A lysine on a helix of the target sits among aromatic and charged side chains from the second binding loop (CDR2) of the starting nanobody. The target is an antibiotic biosynthesis monooxygenase from Candidatus Aeolococcus gillhamiae, possibly just one domain of it. All structures and outcomes here are a model's predictions, plausible but never checked by experiment.

Target sequence: MAVAFLFEAEGADGSQYDEVMRGIGRAELDSDTPEGIISHIAGPTATGWRVVDVWESEEQAGRFYGSESFQKAASILPAMQQHSWQLHRLETYKAVRATGA

Starting nanobody: QVQLVETGGGLVQPGGSLRLSCAASGFTFSSLNIGWARQVPGKGLEWVSYIFKDGEIRYQDSVKGRFTISRDNAKSTVYLQMNSLKPEDTAVYYCATLYVGEEDPLLRFSWGQGTQVTVSS

Structure prediction before any mutation:
């Protein structure tokens, strides 16, 4: 069952996000894509940074988030709140890059 | 669930030193990556230093060479030795850990109530 994860990091910014992505080998789109990830959306909020990941399974998500490379790379983030939920329906229509990515 | 308690803050003059302590409980300490973040007045929360369970250490560039992080697994404690303190180091310092629980894939972020460090003449 596909699962979504929402992360919010209070006080984080785009440069910290870019450093995290570089630390796990994902500085460029489509590079070093974790097994089972379907979608990754990231951007600023009024007070920090927000990411939504969609995975093929909770097990694959757990393997990635529990990995040493992710844990070390993400440690520079100041604080992180997490929510997850099972997806009843997932549809994707077209791939786009965010302006300024 | 991890519980973290910071101590060792205070008022110090520029060029002075302080040693912060972070006592951890509620998890196997040797399995935790633990570090320090600080809340600088008028700015957001920023990371300072981390010590990982494998012994790797990282420092933010602005504190490198002045601050030293260490851990004592027998005491379940992480230390931050802060030397050559500057007024811009004034902040509330938080001990923090990012980990995944045993029973689910959820990331958890824990931090304590913080300890105030004030560097002022």
């Amino acid at each position: 069952m596909a699962v979504a994860f929402l992360f919010e990091a209070e006080g984080a910014d785009g440069s910290q996000y870019d450093e995290v992505m570089r630390g796990i080998g994902r500085a460029e789109l489509d590079s070093d894509t974790p097994e089972g990830i379907i979608s990754h959306i990231a951007g600023p909020t009024a007070t920090g940074w927000r990411v939504v990941d969609v995975w093929e399974s909770e097990e694959q998500a757990g393997r990635f988030y529990g990995s040493e490379s992710f844990q070390k790379a993400a440690s520079i983030l100041p604080a992180m709140q997490q929510h997850s939920w099972q997806l009843h329906r997932l549809e994707t229509y077209k791939a786009v890059r965010a302006t300024g990515a | 669930q991890v519980q973290l308690v910071e101590t060792g803050g205070g008022l110090v003059q520029p060029g002075g030193s302080l040693r912060l302590s972070c006592a951890a409980s509620g998890f196997t300490f040797s399995s935790l990556n633990i570090g320090w973040a600080r809340q600088v007045p008028g700015k957001g929360l920023e990371w300072v230093s981390y010590i990982f369970k494998d012994g790797e250490i990282r420092y933010q560039d602005s504190v490198k060479g002045r601050f030293t992080i260490s851990r004592d697994n027998a005491k379940s404690t992480v230390y931050l030795q802060m030397n050559s303190l500057k007024p811009e180091d004034t902040a509330v310092y938080y001990c923090a850990t990012l980990y995944v629980g045993e029973e689910d894939p959820l990331l958890r972020f824990s931090w304590g109530q913080g300890t105030q460090v004030t560097v002022s003449s």

Numbering runs sequentially along each chain and follows no antibody scheme. The lysine is target K72. The nanobody's CDR3 covers the neighbouring helical surface and reaches strand residues such as target F7 and Q82, while its framework meets target I76 and P78. Each mutant changes a nanobody residue and is compared with the working design, the best one so far.

L107→A, in CDR3, gives a poorer predicted binder. The leucine lies against target F7, Y65 and F70, and its backbone hydrogen-bonds to target Q82. With alanine, the model cannot place the nanobody reliably. A methyl group is probably too short to reach these aromatic rings.

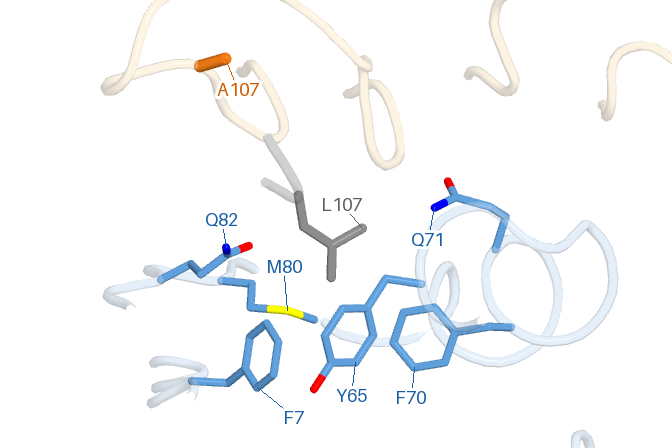
L107→A laid onto the earlier design's pose near target F7, Y65, F70 and Q82, with the old side chain gray, the new one orange and target residues blue. In every panel, a dashed line is a polar contact in that particular model; some don't hold up in repeat predictions, and the text doesn't count them.

With L106→G, one position back, predicted affinity is essentially unchanged. The leucine rests on target Q82, which glycine only grazes. That packing seems to contribute little, and the working design keeps its leucine.

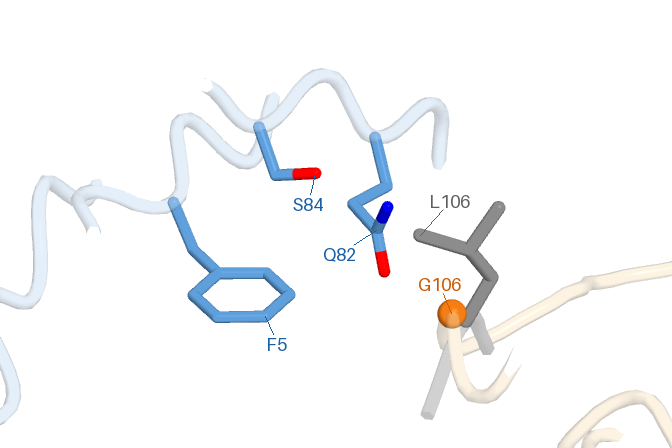
L106→G beside target F5, Q82 and S84.

P105→S, also in CDR3, ranks lower. Proline leans on target E58, whereas the serine mutant has no dependable docked position. Serine offers less surface and frees the backbone, and either could account for the loss.

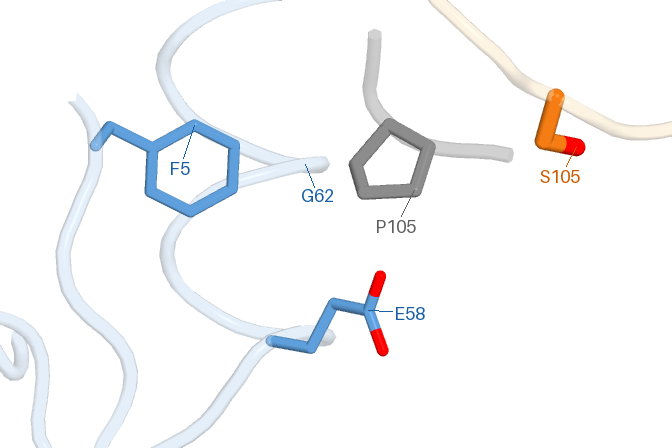
P105→S laid onto the earlier design's pose, near target F5, E58 and G62.

F109→G, toward the end of CDR3, is predicted to bind far worse. The phenyl ring covers P78 and A79 in a target loop, and without it no convincing complex forms. This nonpolar patch likely needs a hydrophobic partner, though glycine may also loosen CDR3.

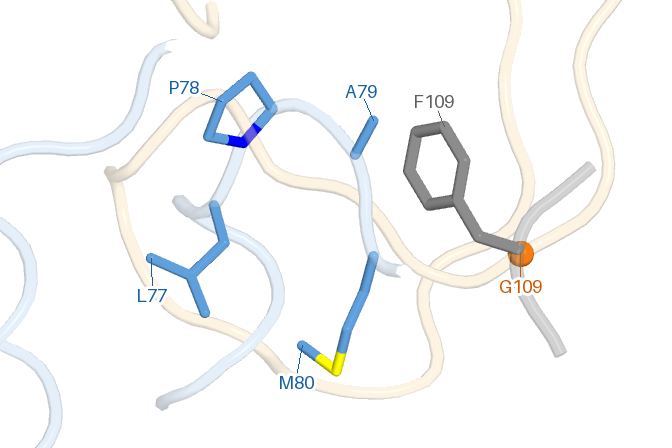
F109→G laid onto the earlier design's pose, facing target L77, P78, A79 and M80.

In CDR2, F52→G is expected to be a much weaker binder. The ring lies across target K72 and S75, where it can shelter the hydrocarbon stretch of the lysine. Glycine has nothing to put in its place, and the binding mode becomes uncertain.

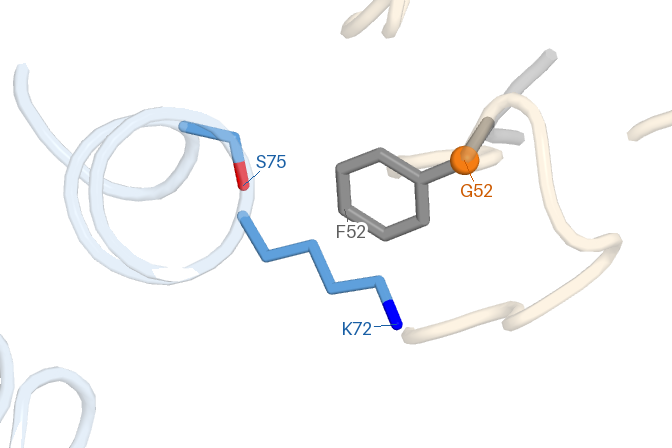
F52→G with target K72 and S75.

F52→L ranks far lower. Leucine is hydrophobic too, yet the model finds no trustworthy arrangement to replace the ring's packing on target K72 and S75. The position appears to need a broad, flat face that a branched side chain cannot supply.

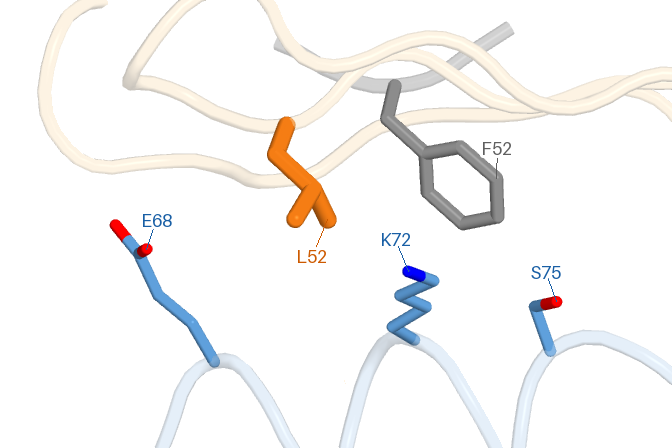
F52→L near target E68, K72 and S75.

L98→R, at the start of CDR3, is a better predicted binder. Leucine touches target A74. Arginine keeps that contact, adds packing on target Q71, and hydrogen-bonds to the backbone of target A74 and L77. Carbonyl groups left exposed where a helix ends are natural partners for arginine, which may explain the gain. Elsewhere, nanobody P105 picks up target E59 and nanobody L106 picks up target F5, while nanobody F109 leaves target P78. R98 joins the working design.

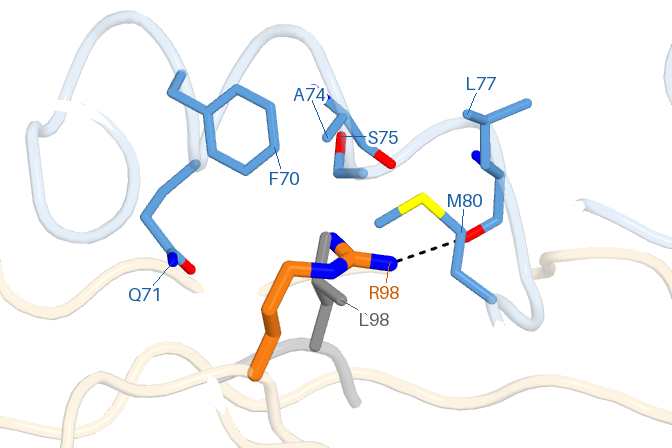
L98→R among target Q71, A74, S75, L77 and M80.

Predicted affinity is far lower for D54→N, in CDR2. The aspartate forms a salt bridge with target K72, although it also sits near the like-charged target E68. Asparagine keeps the shape but removes the charge, and the complex no longer models with confidence. Attraction to the lysine apparently outweighs repulsion from the glutamate.

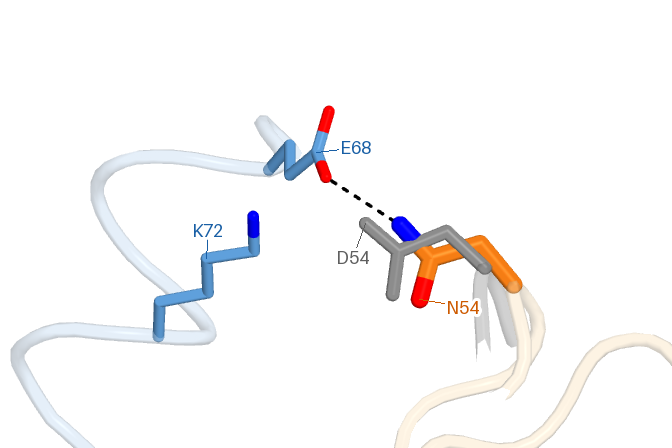
D54→N with target E68 and K72.

F52→Y is predicted to bind worse. Tyrosine preserves the packing on target K72 and S75 and adds a hydrogen bond to S75, so the contacts alone do not explain the drop. The hydroxyl may cost more to strip of water than its bond returns. The loss is milder than with glycine or leucine, consistent with a preference for a ring.

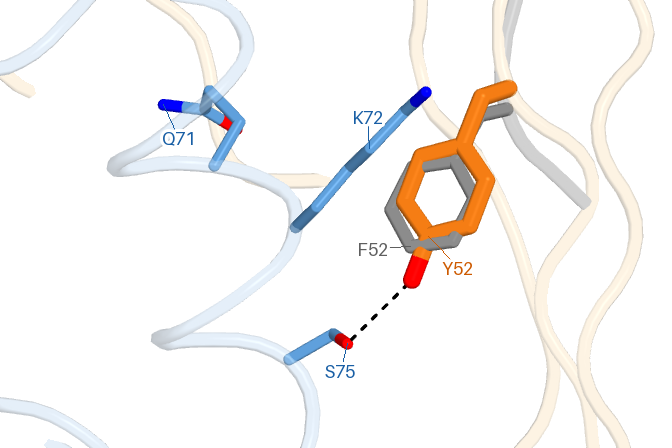
F52→Y against target Q71, K72 and S75.

Y99→V, in CDR3, makes a much poorer predicted binder. The tyrosine only brushes target Q71, yet the valine mutant cannot be docked with any certainty. So faint a contact hardly accounts for this, and the tyrosine may instead support the shape of the loop.

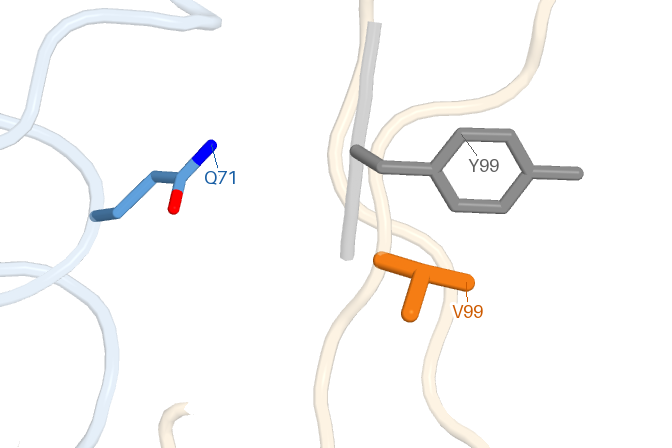
Y99→V near target Q71.

The mutant F52→S ranks far lower. A small polar side chain replaces the ring on target K72 and S75, and the nanobody's placement is left unresolved. Like the other changes here, it suggests that aromatic surface matters more than a hydroxyl.

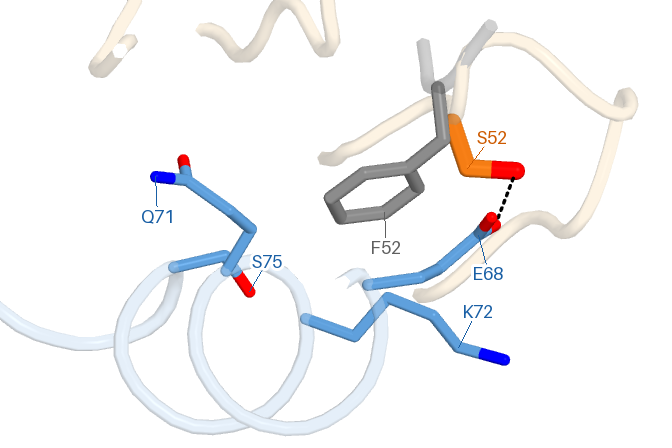
F52→S near target E68, Q71, K72 and S75.

For V100→T, in CDR3, predicted affinity is lower. Valine nestles against G62, Y65 and G66 on a target helix, where the glycines leave room for a close approach. Threonine is similar in size but only skims the glycines. Nanobody L107 also loses target F7, while framework L45 gains target A79. Trading a methyl for a hydroxyl probably suits this shallow, nonpolar spot badly.

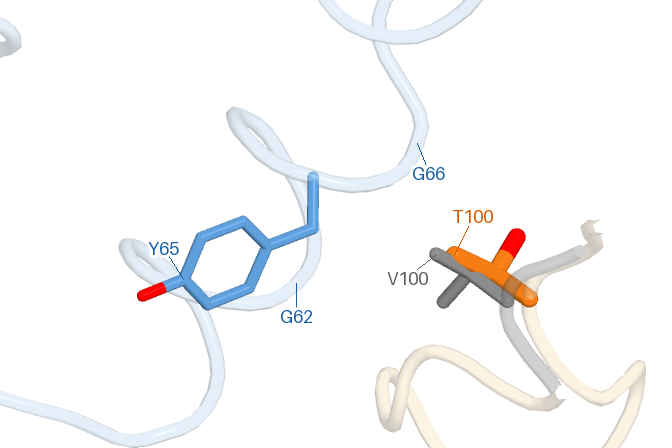
V100→T over target G62, Y65 and G66.

R58→V, in CDR2, is expected to be a weaker binder. The arginine runs along target K72 and hydrogen-bonds to its backbone. Valine does neither and makes only a glancing contact with target S75. The position seems to call for both length and a hydrogen-bond donor.

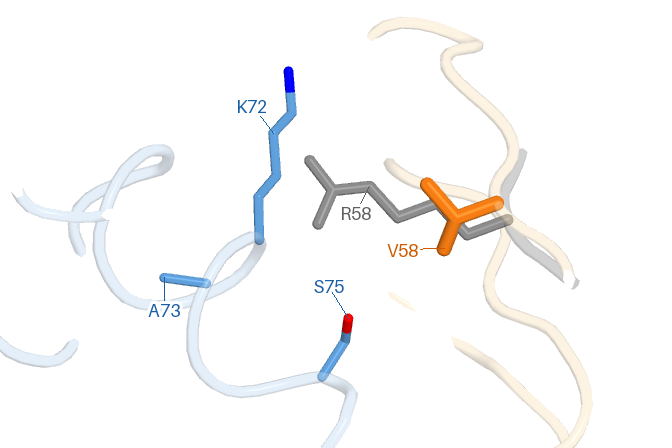
R58→V beside target K72, A73 and S75.

R98→P is predicted to bind far worse. The arginine's packing on target Q71 and A74 disappears, along with its bonds to the backbone of A74 and L77, and no credible pose remains. Proline cannot donate hydrogen bonds. Since leucine was workable here without those bonds, proline probably also distorts the base of CDR3.

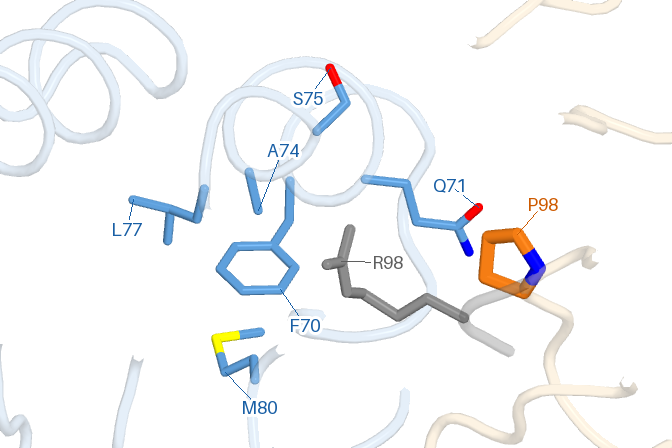
R98→P among target Q71, A74, S75, L77 and M80.

P105→Y ranks higher. Proline and tyrosine both pack on target E58 and E59, so no new partner explains the improvement. The larger ring may cover more of the glutamates' hydrocarbon portions, or the loop may sit more easily without proline. The working design now carries R98 and Y105.

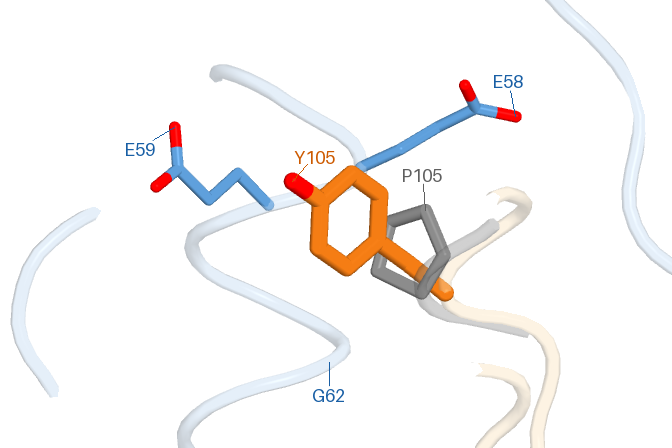
P105→Y against target E58, E59 and G62.

Next door, L106→Q is expected to be a stronger binder. Leucine's contact with target F5 gives way to a hydrogen bond from glutamine to target E58. The interface shifts more widely too: framework A37 and W47 gain target P78, and nanobody R98 exchanges its bond to the backbone of target A74 for one to that of M80. Nanobody L107 loses target F70, and nanobody F109 loses target A79. Given that glycine was tolerated earlier, leucine probably offered little, leaving room for a polar group to help. Q106 is carried forward.

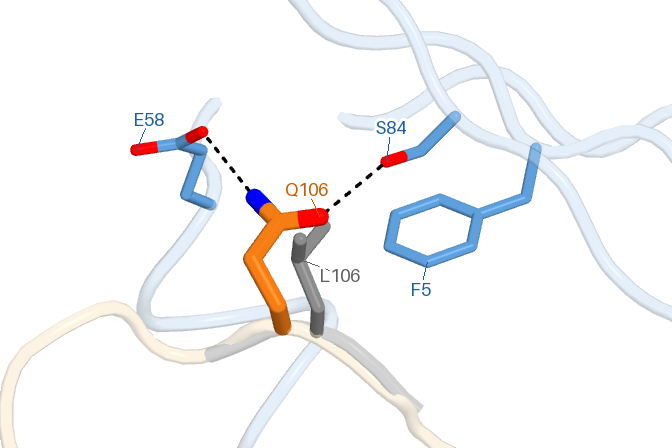
L106→Q near target F5, E58 and S84.

Y105→S is a poorer predicted binder. Where tyrosine packs on target E58 and E59, serine makes only marginal contact with them and with G62. Nanobody R98 also loses its hydrogen bonds to target Q82 and the M80 backbone. Bulk at this end of the loop may help seat the other end.

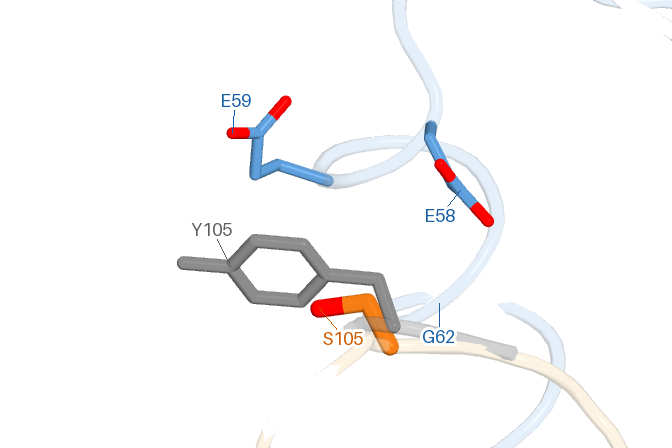
Y105→S near target E58, E59 and G62.

With Y105→P, which restores the starting residue, predicted affinity is far lower. Proline still packs on target E58 and E59, but nanobody R98 returns to the backbone of target A74 and gives up its bonds to Q71, M80 and Q82. Proline beat serine in the starting design yet costs more than serine here. Its rigid backbone may be a poor match for the loop that now contains R98 and Q106.

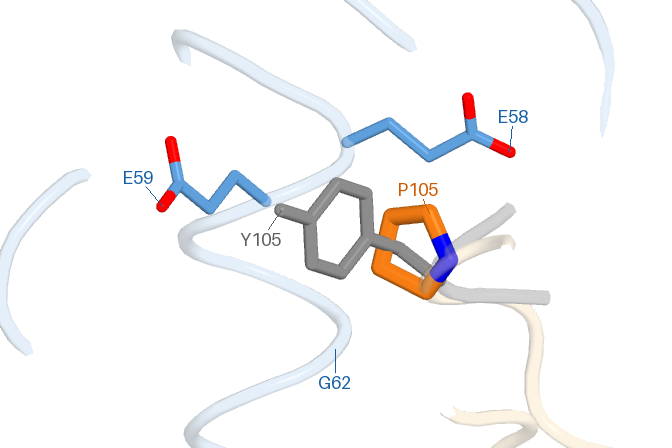
Y105→P beside target E58, E59 and G62.

The best design overall combines L98→R, P105→Y and L106→Q, all in CDR3. It ranks far higher than the starting nanobody, and its interface is modelled with moderate confidence.

Final nanobody: QVQLVETGGGLVQPGGSLRLSCAASGFTFSSLNIGWARQVPGKGLEWVSYIFKDGEIRYQDSVKGRFTISRDNAKSTVYLQMNSLKPEDTAVYYCATRYVGEEDYQLRFSWGQGTQVTVSS

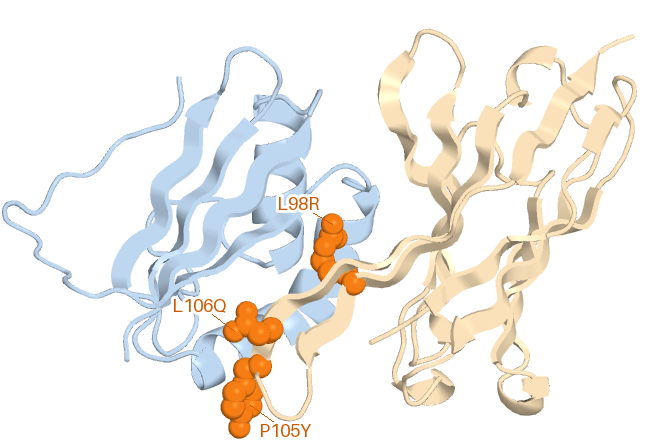
The whole final complex, with the target pale blue, the nanobody pale orange and the side chains that differ from the start as orange spheres.

Around target K72 and S75, the predictions favor a phenyl ring at nanobody position 52, a negative charge at 54 and a long hydrogen-bond donor at 58. Nanobody E56 forms another salt bridge with that lysine and nanobody K53 pairs with target E68, though neither was tested.

In CDR3, they favor nonpolar side chains on the nonpolar patches: V100 on target G62, Y65 and G66, L107 against target F7 and Y65, and F109 on target P78, which the framework also surrounds. Arginine is preferred at nanobody position 98, where it reaches target Q71, M80 and Q82. Beside target E58 and E59, the favored pair is a large ring at 105 and a neutral hydrogen-bond donor at 106. Nanobody Y99 is worth keeping despite its slight contact.

The predictions argue against shrinking nanobody residues 52, 58, 99, 107 or 109, neutralizing its D54, adding a hydroxyl at 52 or 100, putting serine at 105, and placing proline at 98 or 105.